The starting design is a helical minibinder of 93 residues, set against a bacterial SMc04008-like domain-containing protein. All structures and binding effects described here are computed, and none has been measured.

Target sequence: MTDPKTETIPDIRTASMAMSPDDIRNAEAAAFRRLLSHLAARPDVQNIELMNLAGFCRNCLANWYRDAATEAGHPIDKDAARLHVYGMPYEEWRALNQREATDDQKQAFERNRPQE

Starting binder: GITEESIEKAFELYKKLVDQLIKESKEGDYLLITVTEEVEKEFRRFVEEMEEVMKTMGLREKIRRLRRKFRRLSWYLDLTDIDYKEVLRILYQ

A model of the two together, with the target as the first chain:
């Protein structure tokens, strides 16, 4: 005669509970990966256009990623960070996709620079 | 935190970054921007102002002003290959 298995009732928490710190980090990382894939699908959008629109560009994202990697104890160099953000070597991306800025874009860039 | 020694290092690095930006603008690499003569004069003027700030102001004011001037410089640097991570690390750790 064998004893029945002891069962425990799982601790049930509703969907209304706050996300754990790990859940938040995972969601932020997934959103960042989605941002990068979206930008990769829009190579027609120049970095100066992003700067003029939103005050940051792909190079800024690479710098932020590099800073975060350093804070996490895994310093990487500039080229590695850009490889991550662009999905290819930055020099290759420029050769394929970068266009010379128009005069209007350059003028907008000057107007949008941070004030003192 | 930021010390007198580290803010002096950040300012020396800032000056080098200004020189690099102006050089790259004139040599026509893959820059999306052109640093006009007027903008170059503004950056040189900023350097002169910070030289005086470094001599006459306390640490808090040095930090505040260099952060402000660096934010303006980094706007241009973000469209270049110039690496400014060390200045950013000192000023915003």
């Amino acid at each position: 005669m064998t004893d029945p298995k002891t069962e425990t009732i799982p601790d049930i928490r509703t969907a209304s509970m706050a996300m754990s710190p790990d859940d938040i980090r995972n969601a932020e990382a997934a959103a960042f990966r989605r941002l990068l894939s979206h930008l990769a699908a829009r190579p027609d959008v120049q970095n100066i256009e992003l700067m003029n629109l939103a005050g940051f560009c792909r190079n800024c994202l690479a710098n932020w990623y590099r800073d975060a990697a350093t804070e996490a104890g895994h310093p990487i160099d500039k080229d590695a960070a850009r490889l991550h953000v662009y999905g290819m070597p930055y020099e290759e991306w420029r050769a394929l996709n970068q266009r010379e800025a128009t005069d209007d874009q350059k003028q907008a860039f000057e107007r949008n620079r941070p004030q003192e | 935190g930021i010390t007198e020694e580290s803010i002096e290092k950040a300012f020396e690095l800032y000056k080098k970054l200004v020189d690099q930006l102006i050089k790259e603008s004139k040599e026509g690499d893959y820059l999306l921007i052109t640093v006009t003569e007027e903008v170059e004069k503004e950056f040189r003027r900023f350097v002169e102002e910070m030289e005086e700030v470094m001599k006459t102001m306390g640490l808090r004011e040095k930090i505040r002003r260099l952060r402000r001037k660096f934010r303006r410089l980094s706007w241009y640097l973000d469209l270049t290959d110039i690496d400014y991570k060390e200045v950013l690390r000192i000023l915003y750790q």

The binder lays its third helix across the target, with Trp75 and Leu79 against a patch that includes target Met51 and Phe109. The loop after that helix brings binder Asp81 and Asp83 up to target arginines, while an earlier loop, around binder Leu32, reaches toward target Gln98. Each variant makes a single change to the baseline, meaning the best design so far.

Problem: Binder Asp81 forms salt bridges with target Arg82 and Arg94, and its backbone hydrogen-bonds to target Lys78. Would changing Asp81 to Asn be expected to raise or lower binding?

Solution: Lower it, most likely, so Asp stays. The variant has no reliable pose to inspect, but Asn is nearly the same shape without the charge, which suggests that the salt bridges matter.

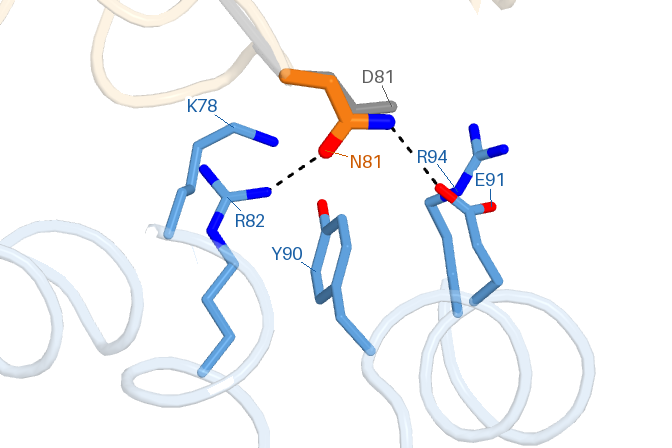
Binder Asp81 (gray) to Asn (orange), with target residues in blue, including Lys78, Arg82 and Arg94. Dashes in these pictures mark polar contacts in a single prediction; the discussion ignores those that don't recur across predictions.

Problem: Binder Leu79, on the third helix, nestles among target Asn47, Ile48, Met51 and Phe109. What is the effect of changing Leu79 to His?

Solution: Very unfavourable: predicted binding suffers badly, and Leu stays. The variant cannot be placed with confidence. A flat, polar ring is probably a poor match for this largely oily pocket.

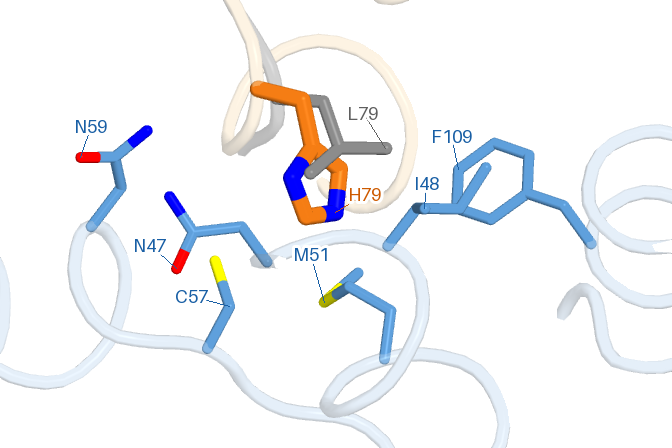
Leu79 to His, laid onto the earlier design's pose, near target Ile48, Met51 and Phe109.

Problem: Binder Leu32 sits in a loop and rests against target Gln98. Does changing Leu32 to Gln enhance binding?

Solution: Yes, predicted binding improves, and this becomes the baseline. Gln32 keeps the Gln98 contact, touches target Ile48, and hydrogen-bonds to the backbones of target Ile48 and Arg99. With polar groups within reach, the site seems to suit a polar side chain better than a hydrocarbon.

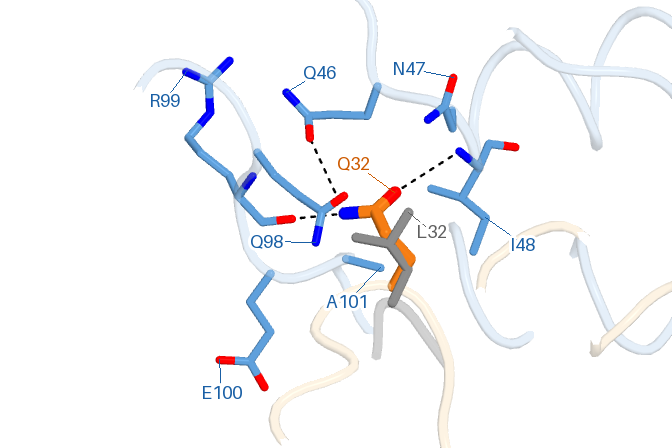
Leu32 to Gln, with target Ile48, Gln98 and Arg99.

Problem: Binder Asp78, late in the third helix, touches target Cys60 and hydrogen-bonds through its backbone to target Asn59. Where does Asp78 to Gly stand relative to the baseline?

Solution: Behind it in predicted binding, so Asp stays. Gly only grazes target Cys57, Asn59 and Cys60, and binder Leu31 loses its hold on target Arg99, Glu100 and Ala101. Removing the side chain probably costs packing, and glycine's flexibility may also loosen the helix.

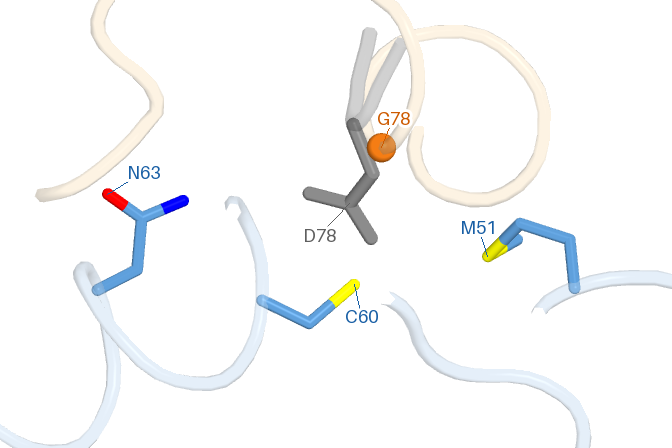
Asp78 to Gly, beside target Met51, Cys60 and Asn63.

Problem: Binder Arg71, on the third helix, leans on target Pro114. Should changing Arg71 to His raise or lower binding?

Solution: Lower it, according to the prediction, and Arg is kept. His71 still lies against Pro114, so the contacts do not explain the drop.

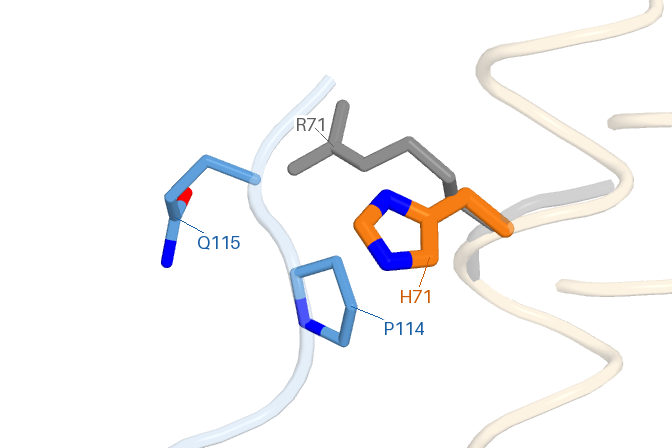
Arg71 to His, next to target Pro114 and Gln115.

Problem: Binder Leu79 occupies the pocket lined by target Asn47, Ile48, Met51 and Phe109. How would you characterise the change of Leu79 to Tyr?

Solution: Strongly unfavourable: modelled binding falls a long way, and the baseline holds. No dependable pose emerges. Tyr offers plenty of nonpolar surface, but its long, rigid ring probably cannot fit where the branched Leu does.

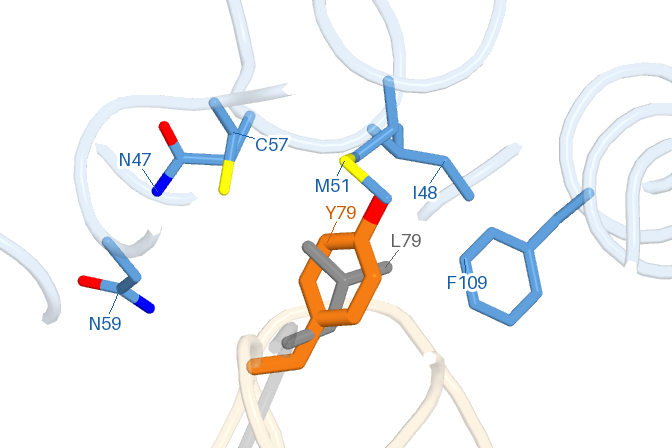
Leu79 to Tyr, among target Asn47, Ile48, Met51 and Phe109.

Problem: Binder Gln32 touches target Ile48 and Gln98 and hydrogen-bonds to the target backbone at Ile48 and Arg99. Does changing Gln32 to Asp enhance binding?

Solution: No, predicted binding is about the same, and Gln stays. Asp32 gives up those backbone bonds but touches and hydrogen-bonds to Gln98, while binder Leu31 loses contact with target Arg99. The position appears to accept different polar arrangements, so Gln's particular bonds are probably not essential.

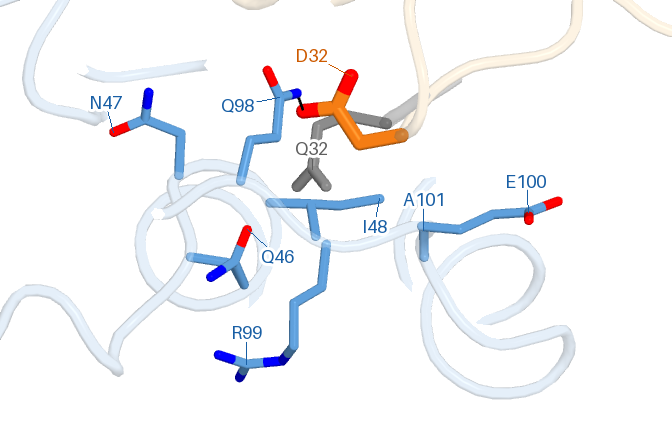
Gln32 to Asp, with target Ile48, Gln98 and Arg99.

Problem: Binder Trp75, on the third helix, spreads over target Met51, Gly55, Phe109, Asn112, Arg113 and Pro114, and hydrogen-bonds to the Phe109 backbone. Where does Trp75 to Asp stand against the baseline?

Solution: Far behind in predicted binding, so Trp remains. The variant's placement is too uncertain to read contacts from. A small, charged group presumably cannot cover the surface that the broad indole ring does, and is costly to shield from water.

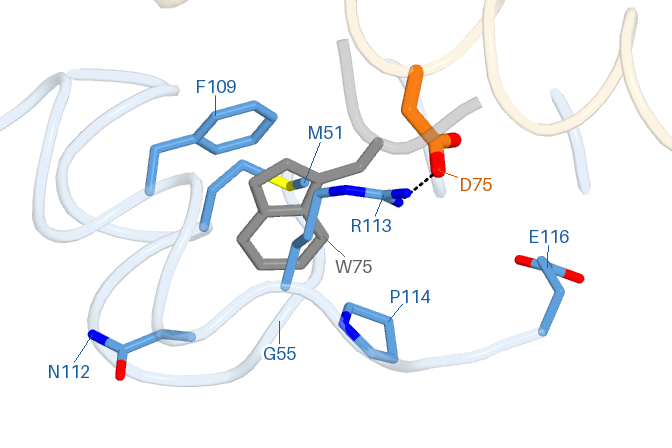
Trp75 to Asp, near target Met51, Phe109, Arg113 and Pro114.

Problem: Binder Leu79 contacts target Asn47, Ile48, Met51 and Phe109. Would changing Leu79 to Trp be expected to raise or lower binding?

Solution: Lower it greatly, the prediction says, and Leu stays. There is no trustworthy pose here. Since His, Tyr and Trp all fare badly, the pocket likely selects for compact aliphatic shape as well as hydrophobicity.

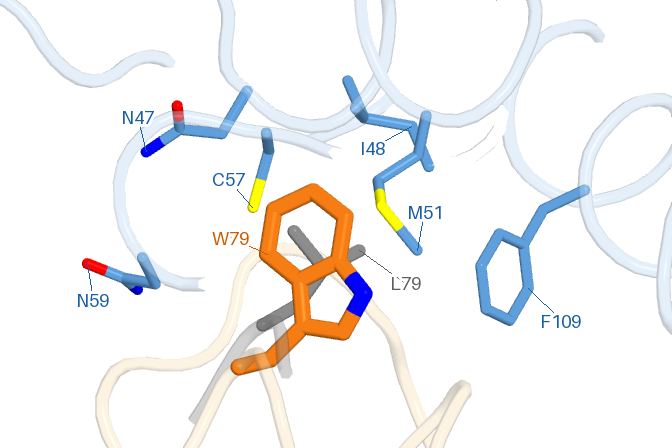
Leu79 to Trp, among target Asn47, Ile48, Met51 and Phe109.

Problem: From its loop, binder Asp81 pairs with target Arg82 and Arg94, with a backbone hydrogen bond to target Lys78. What is the effect of changing Asp81 to Met?

Solution: Very unfavourable: computed binding drops sharply, and Asp is retained. The model finds no convincing pose. Both Asn and Met remove the charge, and Met also puts a longer, greasy chain by the arginines, which may explain its larger penalty.

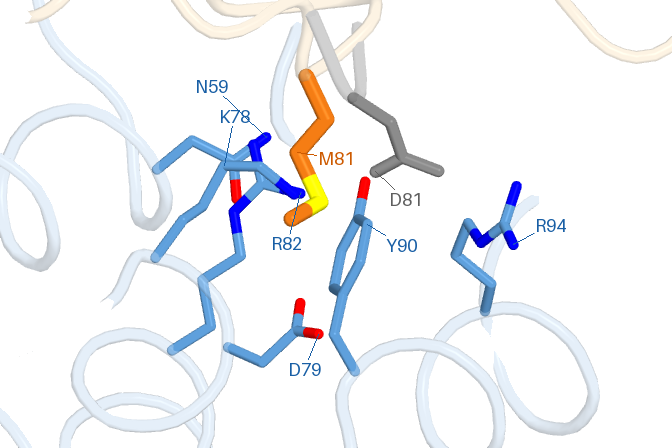
Asp81 to Met, laid onto the earlier design's pose, near target Lys78, Arg82 and Arg94.

Problem: Binder Leu88, on the fourth helix, only brushes target Asp67. Does changing Leu88 to Lys enhance binding?

Solution: Yes, it is predicted to, and Lys88 joins Gln32 in the baseline. The new side chain forms a salt bridge with Asp67. Its reach and positive charge probably turn a marginal contact into a useful one.

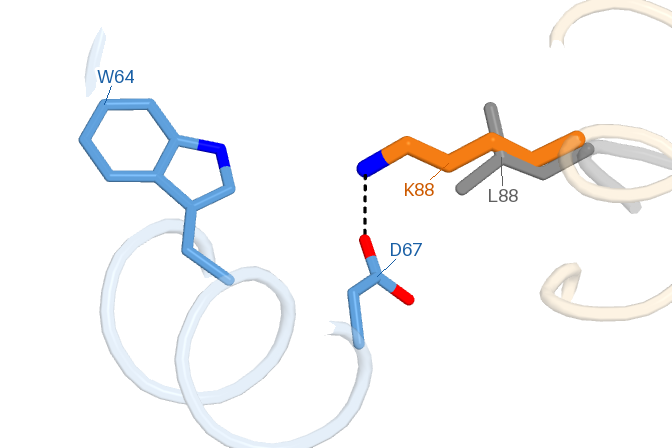
Leu88 to Lys, beside target Trp64 and Asp67.

Problem: Binder Trp75 covers target Met51, Gly55, Phe109 and the stretch from Asn112 to Pro114. Where does Trp75 to Ala stand relative to the baseline?

Solution: Far behind in modelled binding, so Trp stays. Ala75 reaches only Phe109 and makes no hydrogen bond to its backbone. Binder Phe46 also loses target Glu116, binder Leu79 loses target Met51, and binder Arg72 loses its hydrogen bond to the target's Pro114 backbone. The large ring appears both to cover the patch and to seat its neighbours.

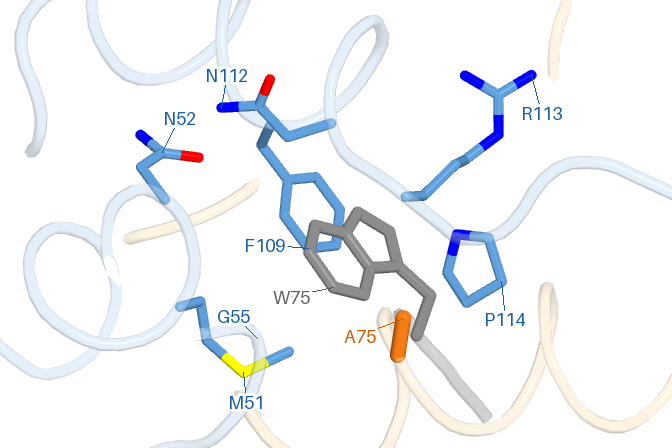
Trp75 to Ala, with target Met51, Gly55, Phe109 and Pro114.

Problem: Binder Lys85, on the fourth helix, lies against target Arg66. Should changing Lys85 to Ala raise or lower binding?

Solution: Raise it, by the prediction, and Ala85 is carried forward. It hardly reaches Arg66, and binder Phe46 loses its contact with target Glu116. The gain may come from removing a positive charge beside an arginine, or from alanine's liking for helices.

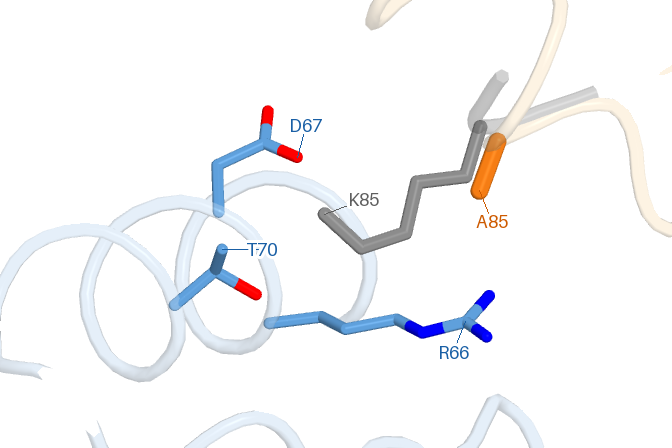
Lys85 to Ala, near target Arg66, Asp67 and Thr70.

Problem: Binder Leu31, in the earlier loop, rests on target Arg99 and Glu100 and shares a backbone-to-backbone hydrogen bond with target Ala101. How would you characterise the change of Leu31 to Ile?

Solution: Neutral: predicted binding is essentially unaltered, and Leu stays. Ile31 only skims target Gln98, Glu100 and Ala101, which suggests that close packing at this position adds little.

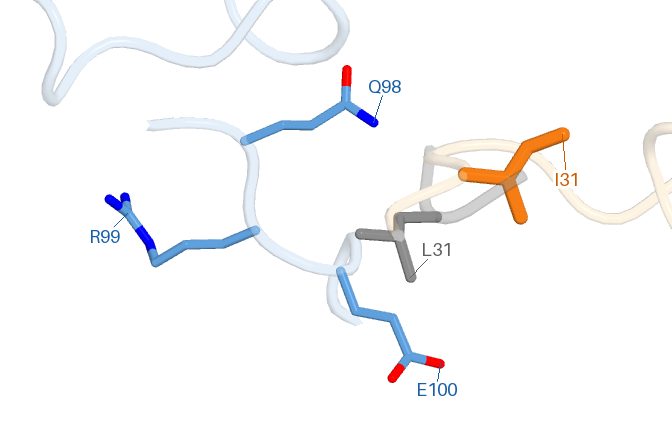
Leu31 to Ile, alongside target Gln98, Arg99 and Glu100.

Problem: Binder Lys69, on the third helix, forms a salt bridge with target Glu116. Does changing Lys69 to Arg enhance binding?

Solution: No, computed binding hardly moves, so the baseline keeps Lys. Arg69 makes the same salt bridge, and binder Glu42 no longer sits close to the like-charged Glu116. Either positive side chain seems to serve.

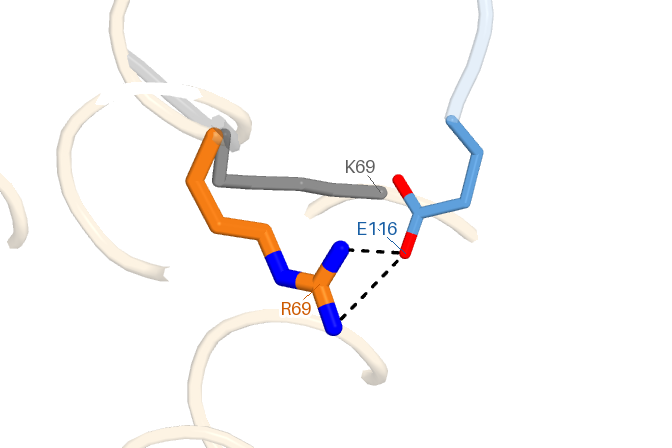
Lys69 to Arg, with target Glu116.

Problem: Binder Arg68, also on the third helix, touches target Glu116. Where does Arg68 to Glu stand against the baseline?

Solution: About level in predicted binding, and Arg stays. Glu68 puts a negative charge near Glu116, but binder Glu42 is no longer close to that residue, and binder Arg72 stops touching target Arg113. These shifts may offset one another, or Glu116, at the end of the target chain, may be mobile enough to adjust.

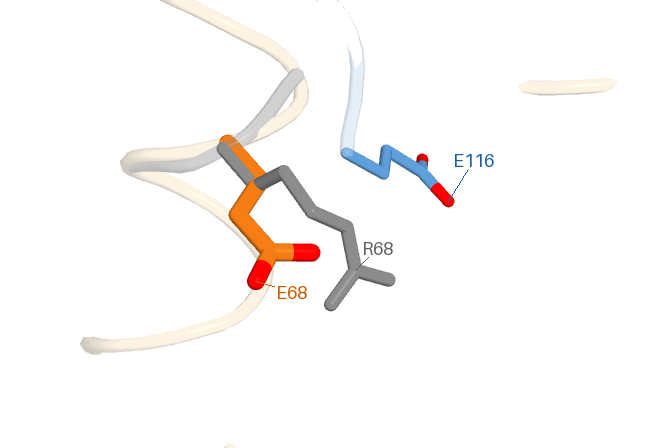
Arg68 to Glu, with target Glu116.

Problem: Binder Asp29, in the earlier loop, has no consistent contact with the target. Would changing Asp29 to Lys be expected to raise or lower binding?

Solution: Raise it, in the prediction, and this becomes the baseline. Lys29 makes no lasting contact either, so the interface does not explain the gain. An effect on loop shape or overall charge is possible.

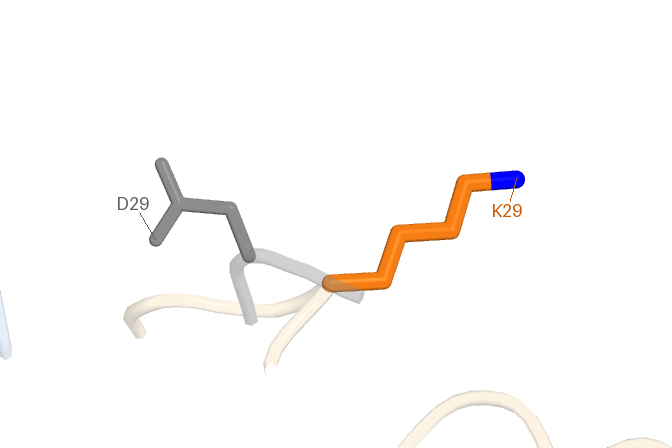
Asp29 to Lys, with no target residue close enough to draw.

The best design overall combines Asp29 to Lys, Leu32 to Gln, Lys85 to Ala and Leu88 to Lys. Its predicted binding is far better than that of the starting design, and its interface is modelled with confidence.

Final binder: GITEESIEKAFELYKKLVDQLIKESKEGKYLQITVTEEVEKEFRRFVEEMEEVMKTMGLREKIRRLRRKFRRLSWYLDLTDIDYAEVKRILYQ

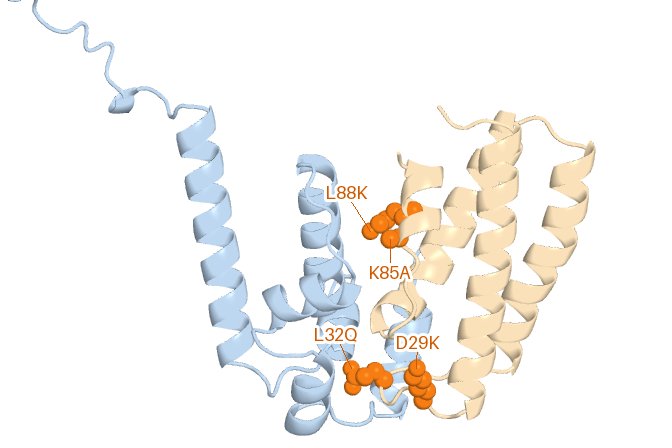
The final complex, with the target in pale blue, the binder in pale orange and the side chains that differ from the start as orange spheres.

The predictions favour a binder anchored by a broad aromatic Trp at position 75, a compact aliphatic Leu at 79 and a negatively charged Asp at 81. The first two share the patch around target Met51 and Phe109, while the third meets target Arg82 and Arg94. Small side chains at 75, rings at 79 and neutral replacements at 81 are the things to avoid. Asp is also preferred to Gly at binder position 78, and Arg to His at 71.

Around that core, the predictions favour a polar residue at binder position 32, Lys at 88 to pair with target Asp67, and Ala rather than Lys at 85, beside target Arg66. They prefer Lys to Asp at 29 for reasons the contacts leave open, and they tolerate the changes tried at 31, 68 and 69. For this target, they point toward keeping the anchors intact and matching polarity and charge along the edges.